Q: The target is an HTH HARE-type domain-containing protein from Actinomycetes, possibly just one domain of it: MRIKDPEYPAAVEAAVGILRERARQGRTITYGELSAELAAQGFDSVPPYRGIMTYLLKDVCLHRNEDGRAPMLSAIVVNKASREPSEQFSSLARSLPFSRPADWSWRDEQQRVFAQHREG

The starting design is an 86-residue minibinder: MSEEERERERARRENRALRREQRRLFEKLEREPSEETIREIKRELDRGPYAAEAPAVYRDLYVAFVKYIPAPKRVREALERLARGQ

Modelled complex:
């Protein structure tokens, strides 16, 4: 899948839905599980690491959040072994429009995602 | 597996096949952004298993095409007409 493929916007929407459901459950999801759930919804060829997944998760975080103020939904996507978000997530959080400060932690961002979806 | 689960799995397989076909058609248009290619795409969709989905396919192709594919105005307008159901 490429960003310019006609199904890419629908893949962003599907990823938002998958992550919101996991957030409502108070659970993280691995990159591999997210890739598999996208494929199960008809979005094949989204590999779990590098390439299009990085762009997809940026667009997920920008989904109805163009000013970057809302909790970054991809904070709950974690590596299988470490159970931590990737370095790409930390880089994204520092970039515009998210601009998270020097004392920011991904753990706080995860808690904000979970809190947002519990309150509903 | 319940009947509802079988139905959902069947729908997922059909959606994957439709998205692959849509991507294939977009790649044709990307290679040769011409009115002839648009006519070919229309013929393929009208004669194929996705004729009922063609309006949605044209809309998705149009959105991606206008955003990413440099082409003469007349070519964009031809695809737009299909996306609008004309």
């Amino acid at each position: 899948m490429r960003i310019k493929d006609p199904e890419y916007p629908a893949a962003v929407e599907a990823a938002v839905g998958i992550l919101r459901e996991r957030a409502r459950q108070g659970r993280t999801i691995t990159y591999g599980e997210l890739s598999a759930e996208l494929a199960a919804q008809g979005f094949d060829s989204v590999p779990p690491y590098r390439g299009i997944m990085t762009y997809l998760l940026k667009d997920v975080c920008l989904h109805r959040n163009e000013d970057g103020r809302a909790p970054m939904l991809s904070a709950i996507v974690v590596n299988k072994a470490s159970r931590e978000p990737s370095e790409q997530f930390s880089s994204l959080a520092r970039s515009l429009p998210f601009s998270r400060p020097a004392d920011w932690s991904w753990r706080d961002e995860q808690q904000r995602v979970f809190a947002q979806h519990r309150e509903g | 597996m319940s009947e509802e689960e079988r139905e959902r799995e069947r729908a997922r397989r059909e959606n994957r096949a439709l998205r692959r076909e849509q991507r294939r058609l977009f790649e044709k248009l990307e290679r040769e952004p011409s009115e002839e290619t648009i006519r070919e795409i229309k013929r393929e969709l009208d004669r194929g298993p996705y004729a009922a989905e063609a309006p949605a396919v044209y809309r998705d192709l149009y959105v991606a095409f206008v955003k990413y594919i440099p082409a003469p105005k007349r070519v964009r307008e031809a695809l737009e007409r299909l996306a609008r159901g004309q």

Where do they meet?

A: The binder's first and third helices face two stretches of the target. One runs from Arg2 through Lys4, Asp5 and Pro6 into a helix at Glu7; the other is the loop carrying Gly42, Phe43 and Asp44. All structures and outcomes here are computed, not measured.

Q: What do the binder edits Arg20→Lys and Glu30→Leu, both in helix 1, do?

A: The modelled interaction gets much weaker. Arg20 forms a salt bridge with the target's Asp44, and Glu30 with its Arg2 and Lys4. Leucine cannot pair with those charges and lysine has a shorter reach, but the variant has no reliable placement, and either edit could be responsible.

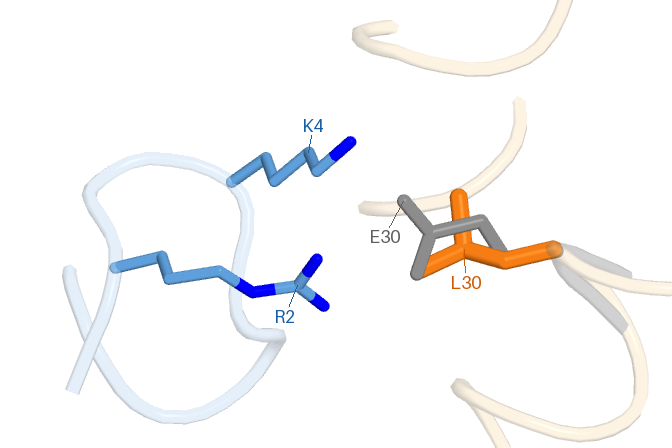
Glu30→Leu, overlaid on the earlier pose near Arg2 and Lys4, with the old side chain gray, the new one orange and target residues blue. Each close-up shows one of several predicted models, with close polar atoms joined by dashes; the text follows the consensus of the predictions, so the two can differ.

Q: What about Arg19→Phe with Tyr68→Glu?

A: They come out far behind in the prediction, with no dependable pose. Arg19 rests against the target's Phe43, and Tyr68, in helix 3, covers its Ile3 and Lys4. A charge may suit Ile3 poorly, or a rigid ring may not fit at 19.

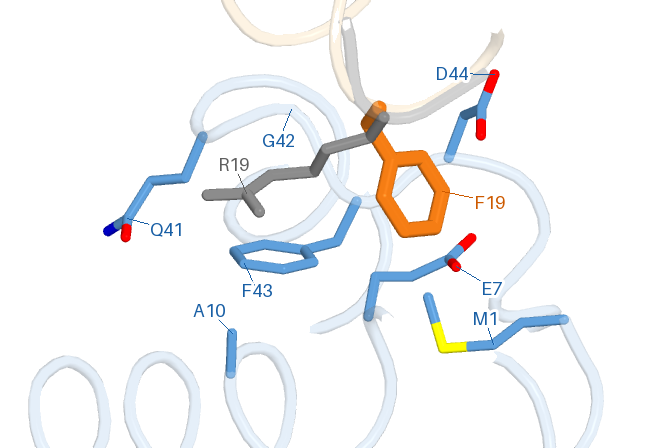
Arg19→Phe, overlaid on the earlier pose, with target residues including Glu7, Phe43 and Asp44.

Q: And Ala64→Met, in helix 3?

A: It is expected to hurt badly. Ala64 sits against the target's Pro6, and with methionine the binder finds no convincing position. The long side chain probably needs more room than this spot offers.

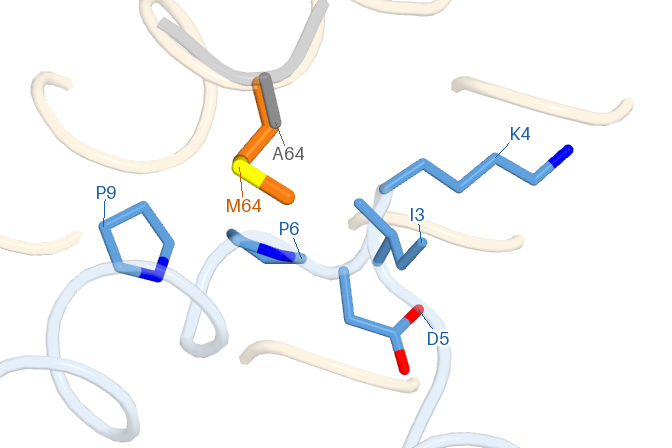
Ala64→Met, overlaid on the earlier pose, with the target's Ile3 to Pro6 and Pro9.

Q: How does Arg16→Tyr, in helix 1, fare?

A: The modelled interaction gets weaker. Arg16 lies against the target's Gly42, while the tyrosine variant's placement is uncertain. A stiff, neutral ring may be a poor match for a loop that carries the acidic Asp44.

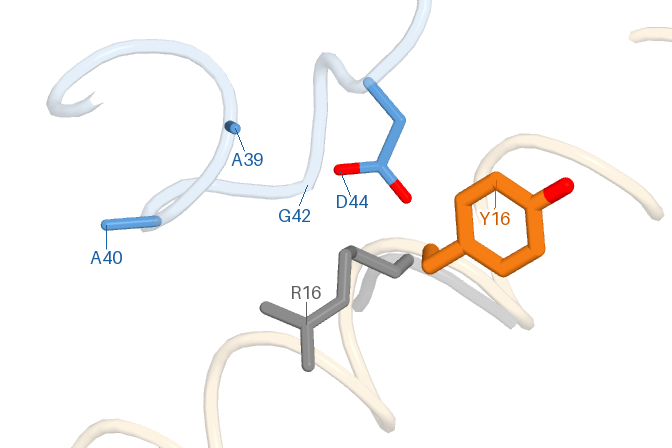
Arg16→Tyr beside the target's Ala39, Ala40, Gly42 and Asp44.

Q: What happens with Val75→Ile, in helix 4?

A: The prediction is essentially unchanged. Neither side chain keeps contact with the target, so the extra carbon seems to matter little. The starting design remains the reference, the best design so far.

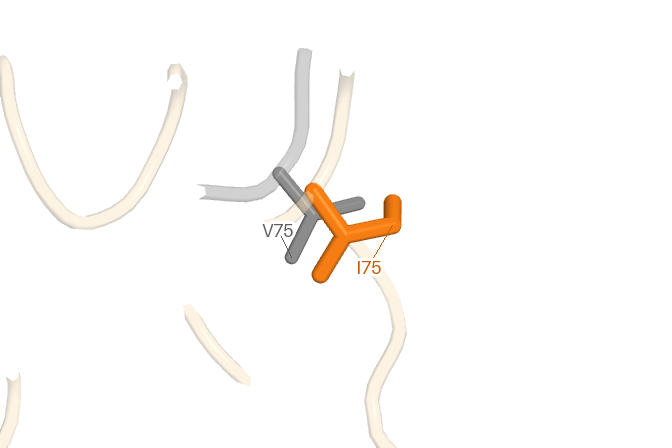
Val75→Ile, with no target residue close enough to draw.

Q: What of Ala64→Val with Ile69→Tyr, in the loop after helix 3?

A: The modelled interaction gets stronger, and this becomes the reference. Where alanine meets only the target's Pro6, valine also reaches Lys4, Asp5 and Pro9. Ile69 has no lasting contact, but tyrosine lies against Lys4 and hydrogen-bonds to its backbone. Compact branching and a polar-tipped ring may both contribute.

Helix 1 changes its contacts too. Asn15 gains a hydrogen bond to the target's Gln41 backbone and touches Phe43, Arg16 takes over the Asp44 salt bridge from Arg20, and Glu30 loses its salt bridges.

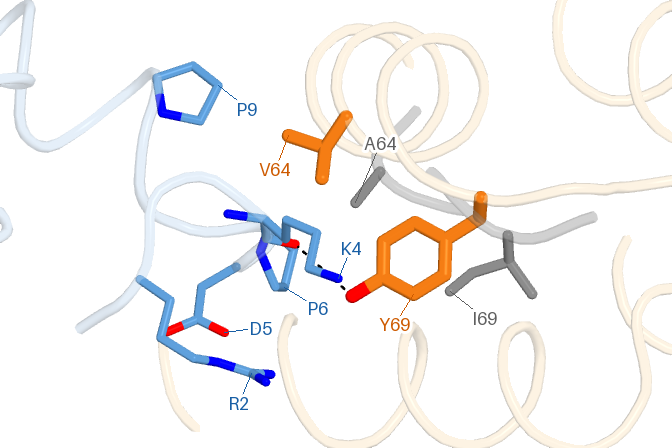
Ala64→Val and Ile69→Tyr with the target's Arg2, Lys4, Asp5, Pro6 and Pro9.

Q: And Asp60→Glu with Val64→Tyr, both in helix 3?

A: The pair falls far behind in the prediction and has no settled pose. Asp60 touches the target's Pro9, and Val64 nestles against Lys4 to Pro6 and Pro9. Both replacements are larger, so crowding is plausible, as with methionine at 64.

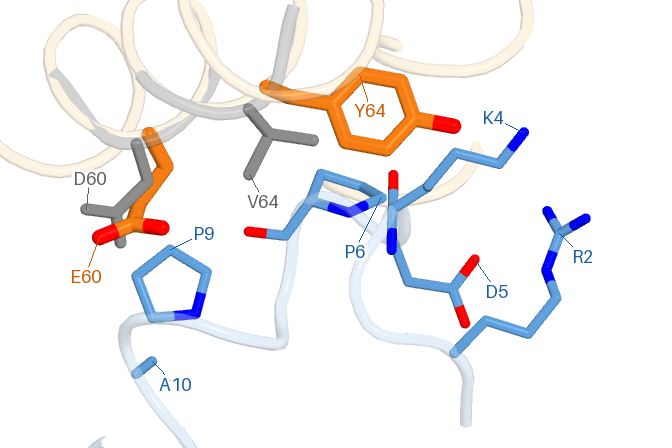
Val64→Tyr and Asp60→Glu, overlaid on the earlier pose, with target residues including Pro6 and Pro9.

Q: What do Tyr58→Phe and Tyr62→Phe, in the same helix, do?

A: They are expected to hurt considerably. Neither position holds a target contact before or after, yet the binder's Gln22 loses its hydrogen bond to the Pro6 backbone, Asn15 leaves Phe43 and Val64 leaves Asp5, while Val63 meets Pro9. A missing hydroxyl may disturb the binder's own packing, though that is only an inference.

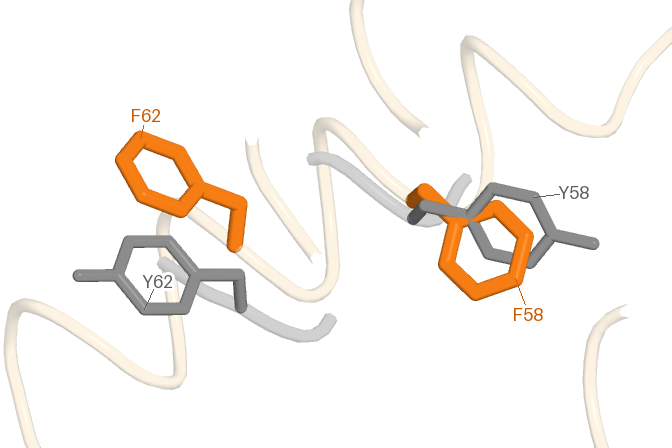
Tyr58→Phe and Tyr62→Phe, with no target residue near enough to show.

Q: How about Arg16→Lys?

A: It comes out ahead in the prediction and is carried forward. Lysine keeps the contact with the target's Gly42 and the salt bridge with Asp44, but lacks arginine's hydrogen bond to the Ala39 backbone. The slimmer charged tip may fit more easily; the contacts alone don't explain the gain.

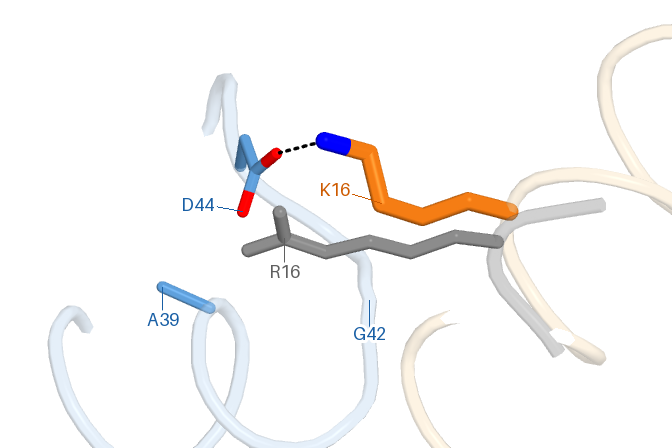
Arg16→Lys with the target's Ala39, Gly42 and Asp44.

Q: And Asp60→Phe?

A: The modelled interaction weakens sharply, and no trustworthy pose emerges. A ring might seem a natural partner for the target's Pro9, but the space that the small aspartate occupies may be too tight or too exposed for it.

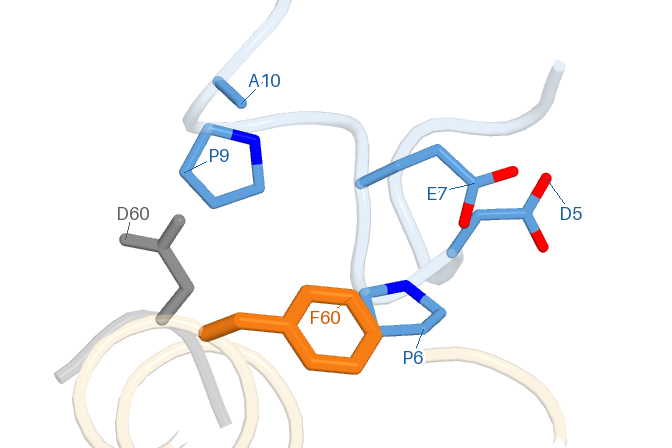
Asp60→Phe, overlaid on the earlier pose, with the target's Asp5 to Glu7, Pro9 and Ala10.

Q: What about Lys16→Glu with Phe26→Asp, in helix 1?

A: The prediction puts them far behind, without a clear placement. Glutamate would face the target's Asp44 with a like charge, and aspartate replaces the ring lying on Pro6. Either could be costly on this rather acidic surface.

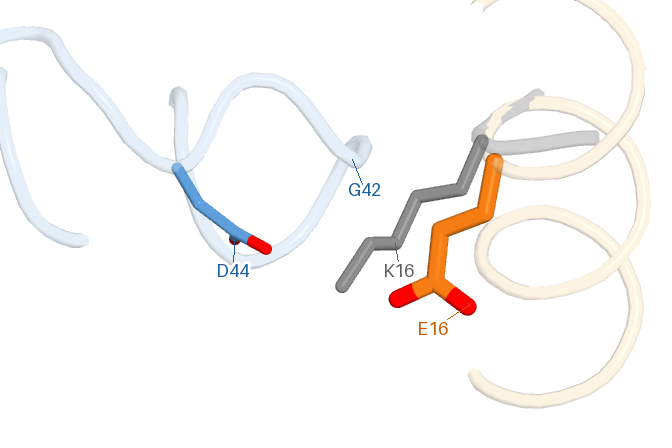
Lys16→Glu, overlaid on the earlier pose, beside the target's Gly42 and Asp44.

Q: What does Lys16→Leu do?

A: It is expected to hurt. Leucine still touches the target's Gly42, but the salt bridge with Asp44 is gone. Together with the tyrosine result, this suggests that position 16 needs a positive charge.

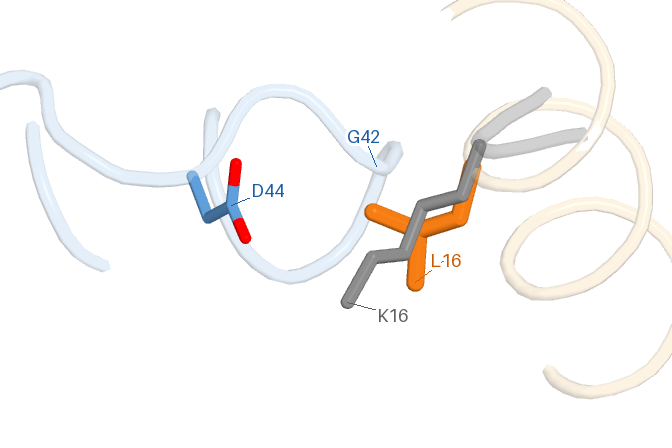
Lys16→Leu next to the target's Gly42 and Asp44.

Q: And Tyr62→Phe with Tyr68→Phe?

A: The modelled interaction strengthens, and both edits join the reference. Phe68 covers the target's Ile3 and Lys4 as tyrosine does, so its hydroxyl appears dispensable, and position 62 stays off the interface. The contacts don't reveal which edit helps. Since Phe62 is tolerated here, Tyr58→Phe becomes the likelier cause of the earlier paired loss.

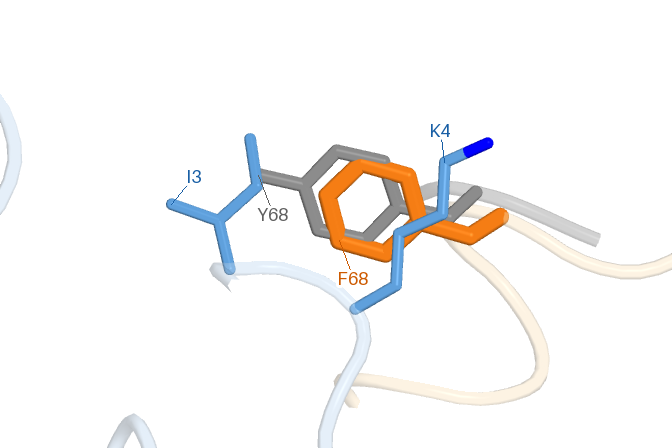
Tyr68→Phe with the target's Ile3 and Lys4.

Q: How do Asp60→Thr and Phe68→Leu fare?

A: They are expected to hurt a great deal, and the pose becomes uncertain. Threonine brings a neutral, branched side chain beside the target's Pro9, while leucine removes the flat ring from Ile3 and Lys4. Their effects can't be separated.

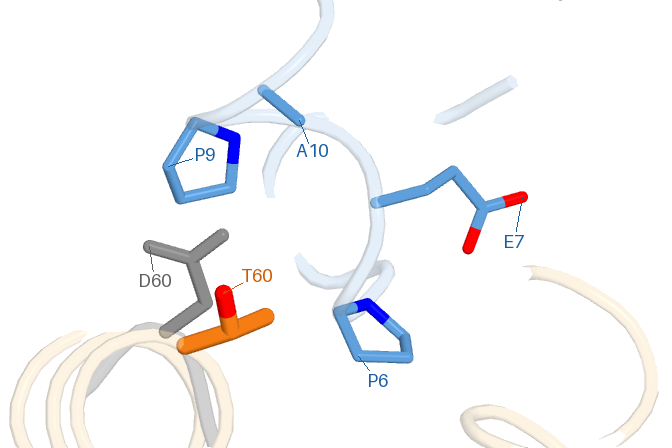
Asp60→Thr, overlaid on the earlier pose, with the target's Pro6, Glu7, Pro9 and Ala10.

Q: What happens with Glu30→Lys?

A: It comes out ahead in the prediction and is kept. In the reference Glu30 has no steady target contact, and lysine makes none either; elsewhere, Asn15 loses touch with the target's Phe43. A better overall charge match is possible, but no contact accounts for the gain.

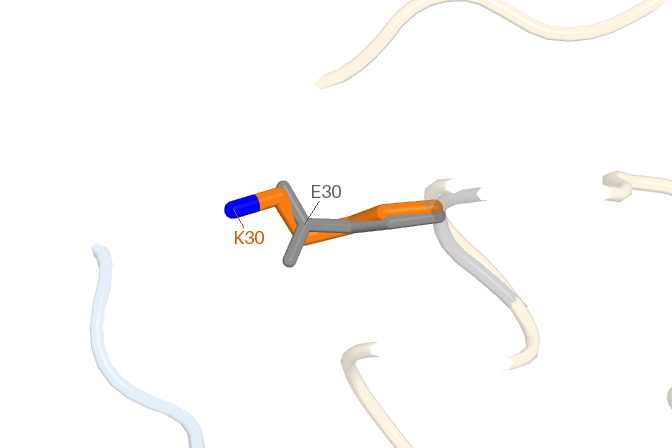
Glu30→Lys, with no target residue within drawing range.

Q: And Val64→Tyr with Tyr69→Phe?

A: The modelled interaction gets far weaker, with no reliable arrangement. Tyrosine at 64 may again crowd the target around Pro6. Tyr69 now simply rests on Lys4, which phenylalanine could in principle also do, so suspicion falls mainly on position 64, though neither edit is isolated.

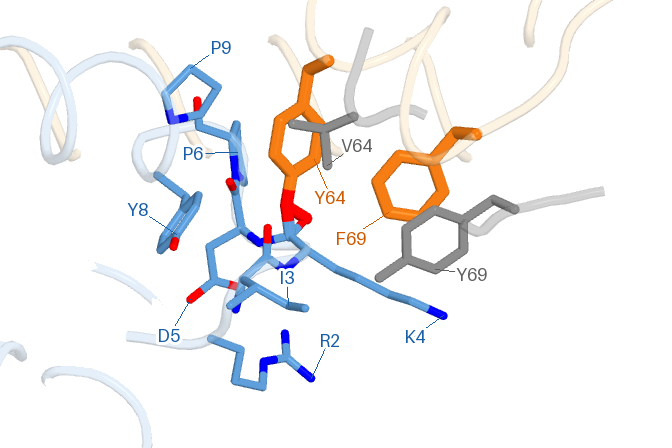
Val64→Tyr and Tyr69→Phe with target residues including Lys4, Asp5, Pro6 and Pro9.

Q: What about Arg12→Met and Asn15→Ser, early in helix 1?

A: They come out behind in the prediction. Arg12 lies along the target's Ala40 and Gln41, whereas methionine touches only Ala40. Serine preserves Asn15's hydrogen bond to the Gln41 backbone. The lost reach or charge at 12 may matter, although serine could share the blame.

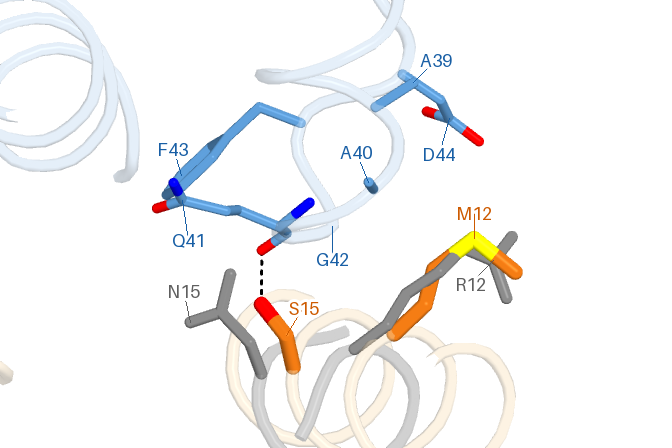
Arg12→Met and Asn15→Ser with the target's Ala39 to Asp44.

Q: What do Arg23→His and Phe26→Met, further along that helix, do?

A: The modelled interaction weakens greatly, leaving the placement in doubt. Arg23 forms salt bridges with the target's Asp5 and Glu7, which a shorter, mostly neutral histidine is unlikely to keep. Methionine also gives up Phe26's flat face against Pro6. Either loss could explain the result.

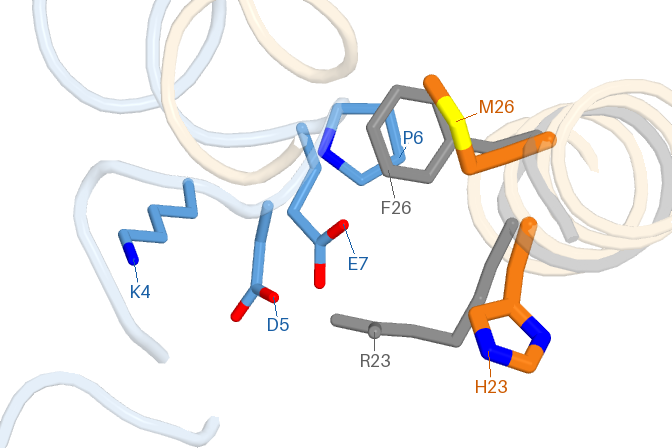
Arg23→His and Phe26→Met, overlaid on the earlier pose, with the target's Lys4 to Glu7.

Q: And Lys67→Arg with Tyr69→Gly?

A: They are expected to hurt severely, and no convincing pose remains. Lys67, in helix 3, has no steady target contact, while Tyr69 leans on the target's Lys4. Glycine removes that ring and may loosen the loop, making it the likelier cause, though unproven.

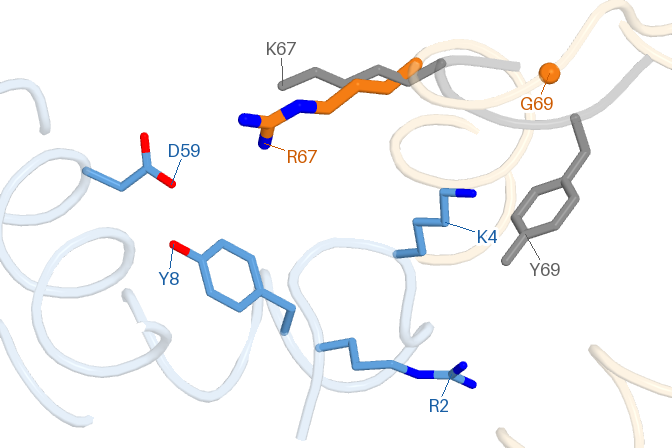
Lys67→Arg and Tyr69→Gly with target residues including Arg2, Lys4 and Tyr8.

Q: Which design is best overall?

A: The one carrying Arg16→Lys, Glu30→Lys, Tyr62→Phe, Ala64→Val, Tyr68→Phe and Ile69→Tyr. It comes out far ahead of the start in the prediction, with a confidently modelled interface.

Its sequence is: MSEEERERERARRENKALRREQRRLFEKLKREPSEETIREIKRELDRGPYAAEAPAVYRDLFVVFVKFYPAPKRVREALERLARGQ

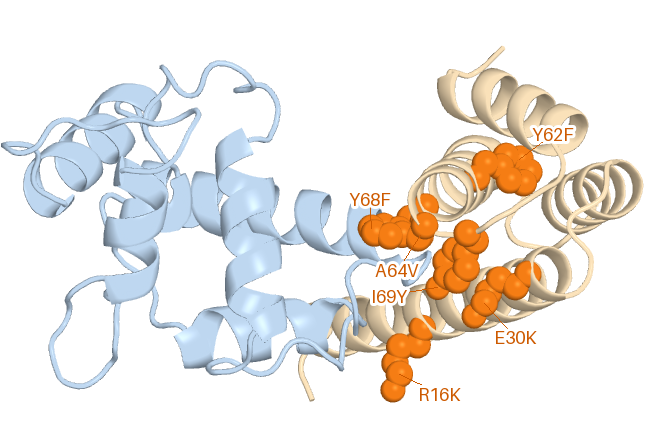
The whole final complex, target pale blue and binder pale orange, with side chains that differ from the start as orange spheres.

Q: What does this target want from a binder?

A: The predictions favor close packing around the target's Ile3 to Pro9: a compact valine at binder position 64, a small aspartate at 60, and aromatic rings at 26, 68 and 69. They also favor positive charges facing its acids, with Lys16 at Asp44 and Arg23 at Asp5 and Glu7. Arg19 lies against the target's Glu7 and Phe43, and Arg12 against Ala40 and Gln41, while Asn15 and Gln22 hydrogen-bond to its backbone. Away from direct contact, lysine is preferred to glutamate at 30.

They disfavor bulky side chains at 60 and 64, neutral or acidic ones at 16, and probably removing the rings or Tyr58's hydroxyl. Support is firmest at 16, 30, 60 and 64, where edits appear alone; the rest relies on paired edits and modelled contacts.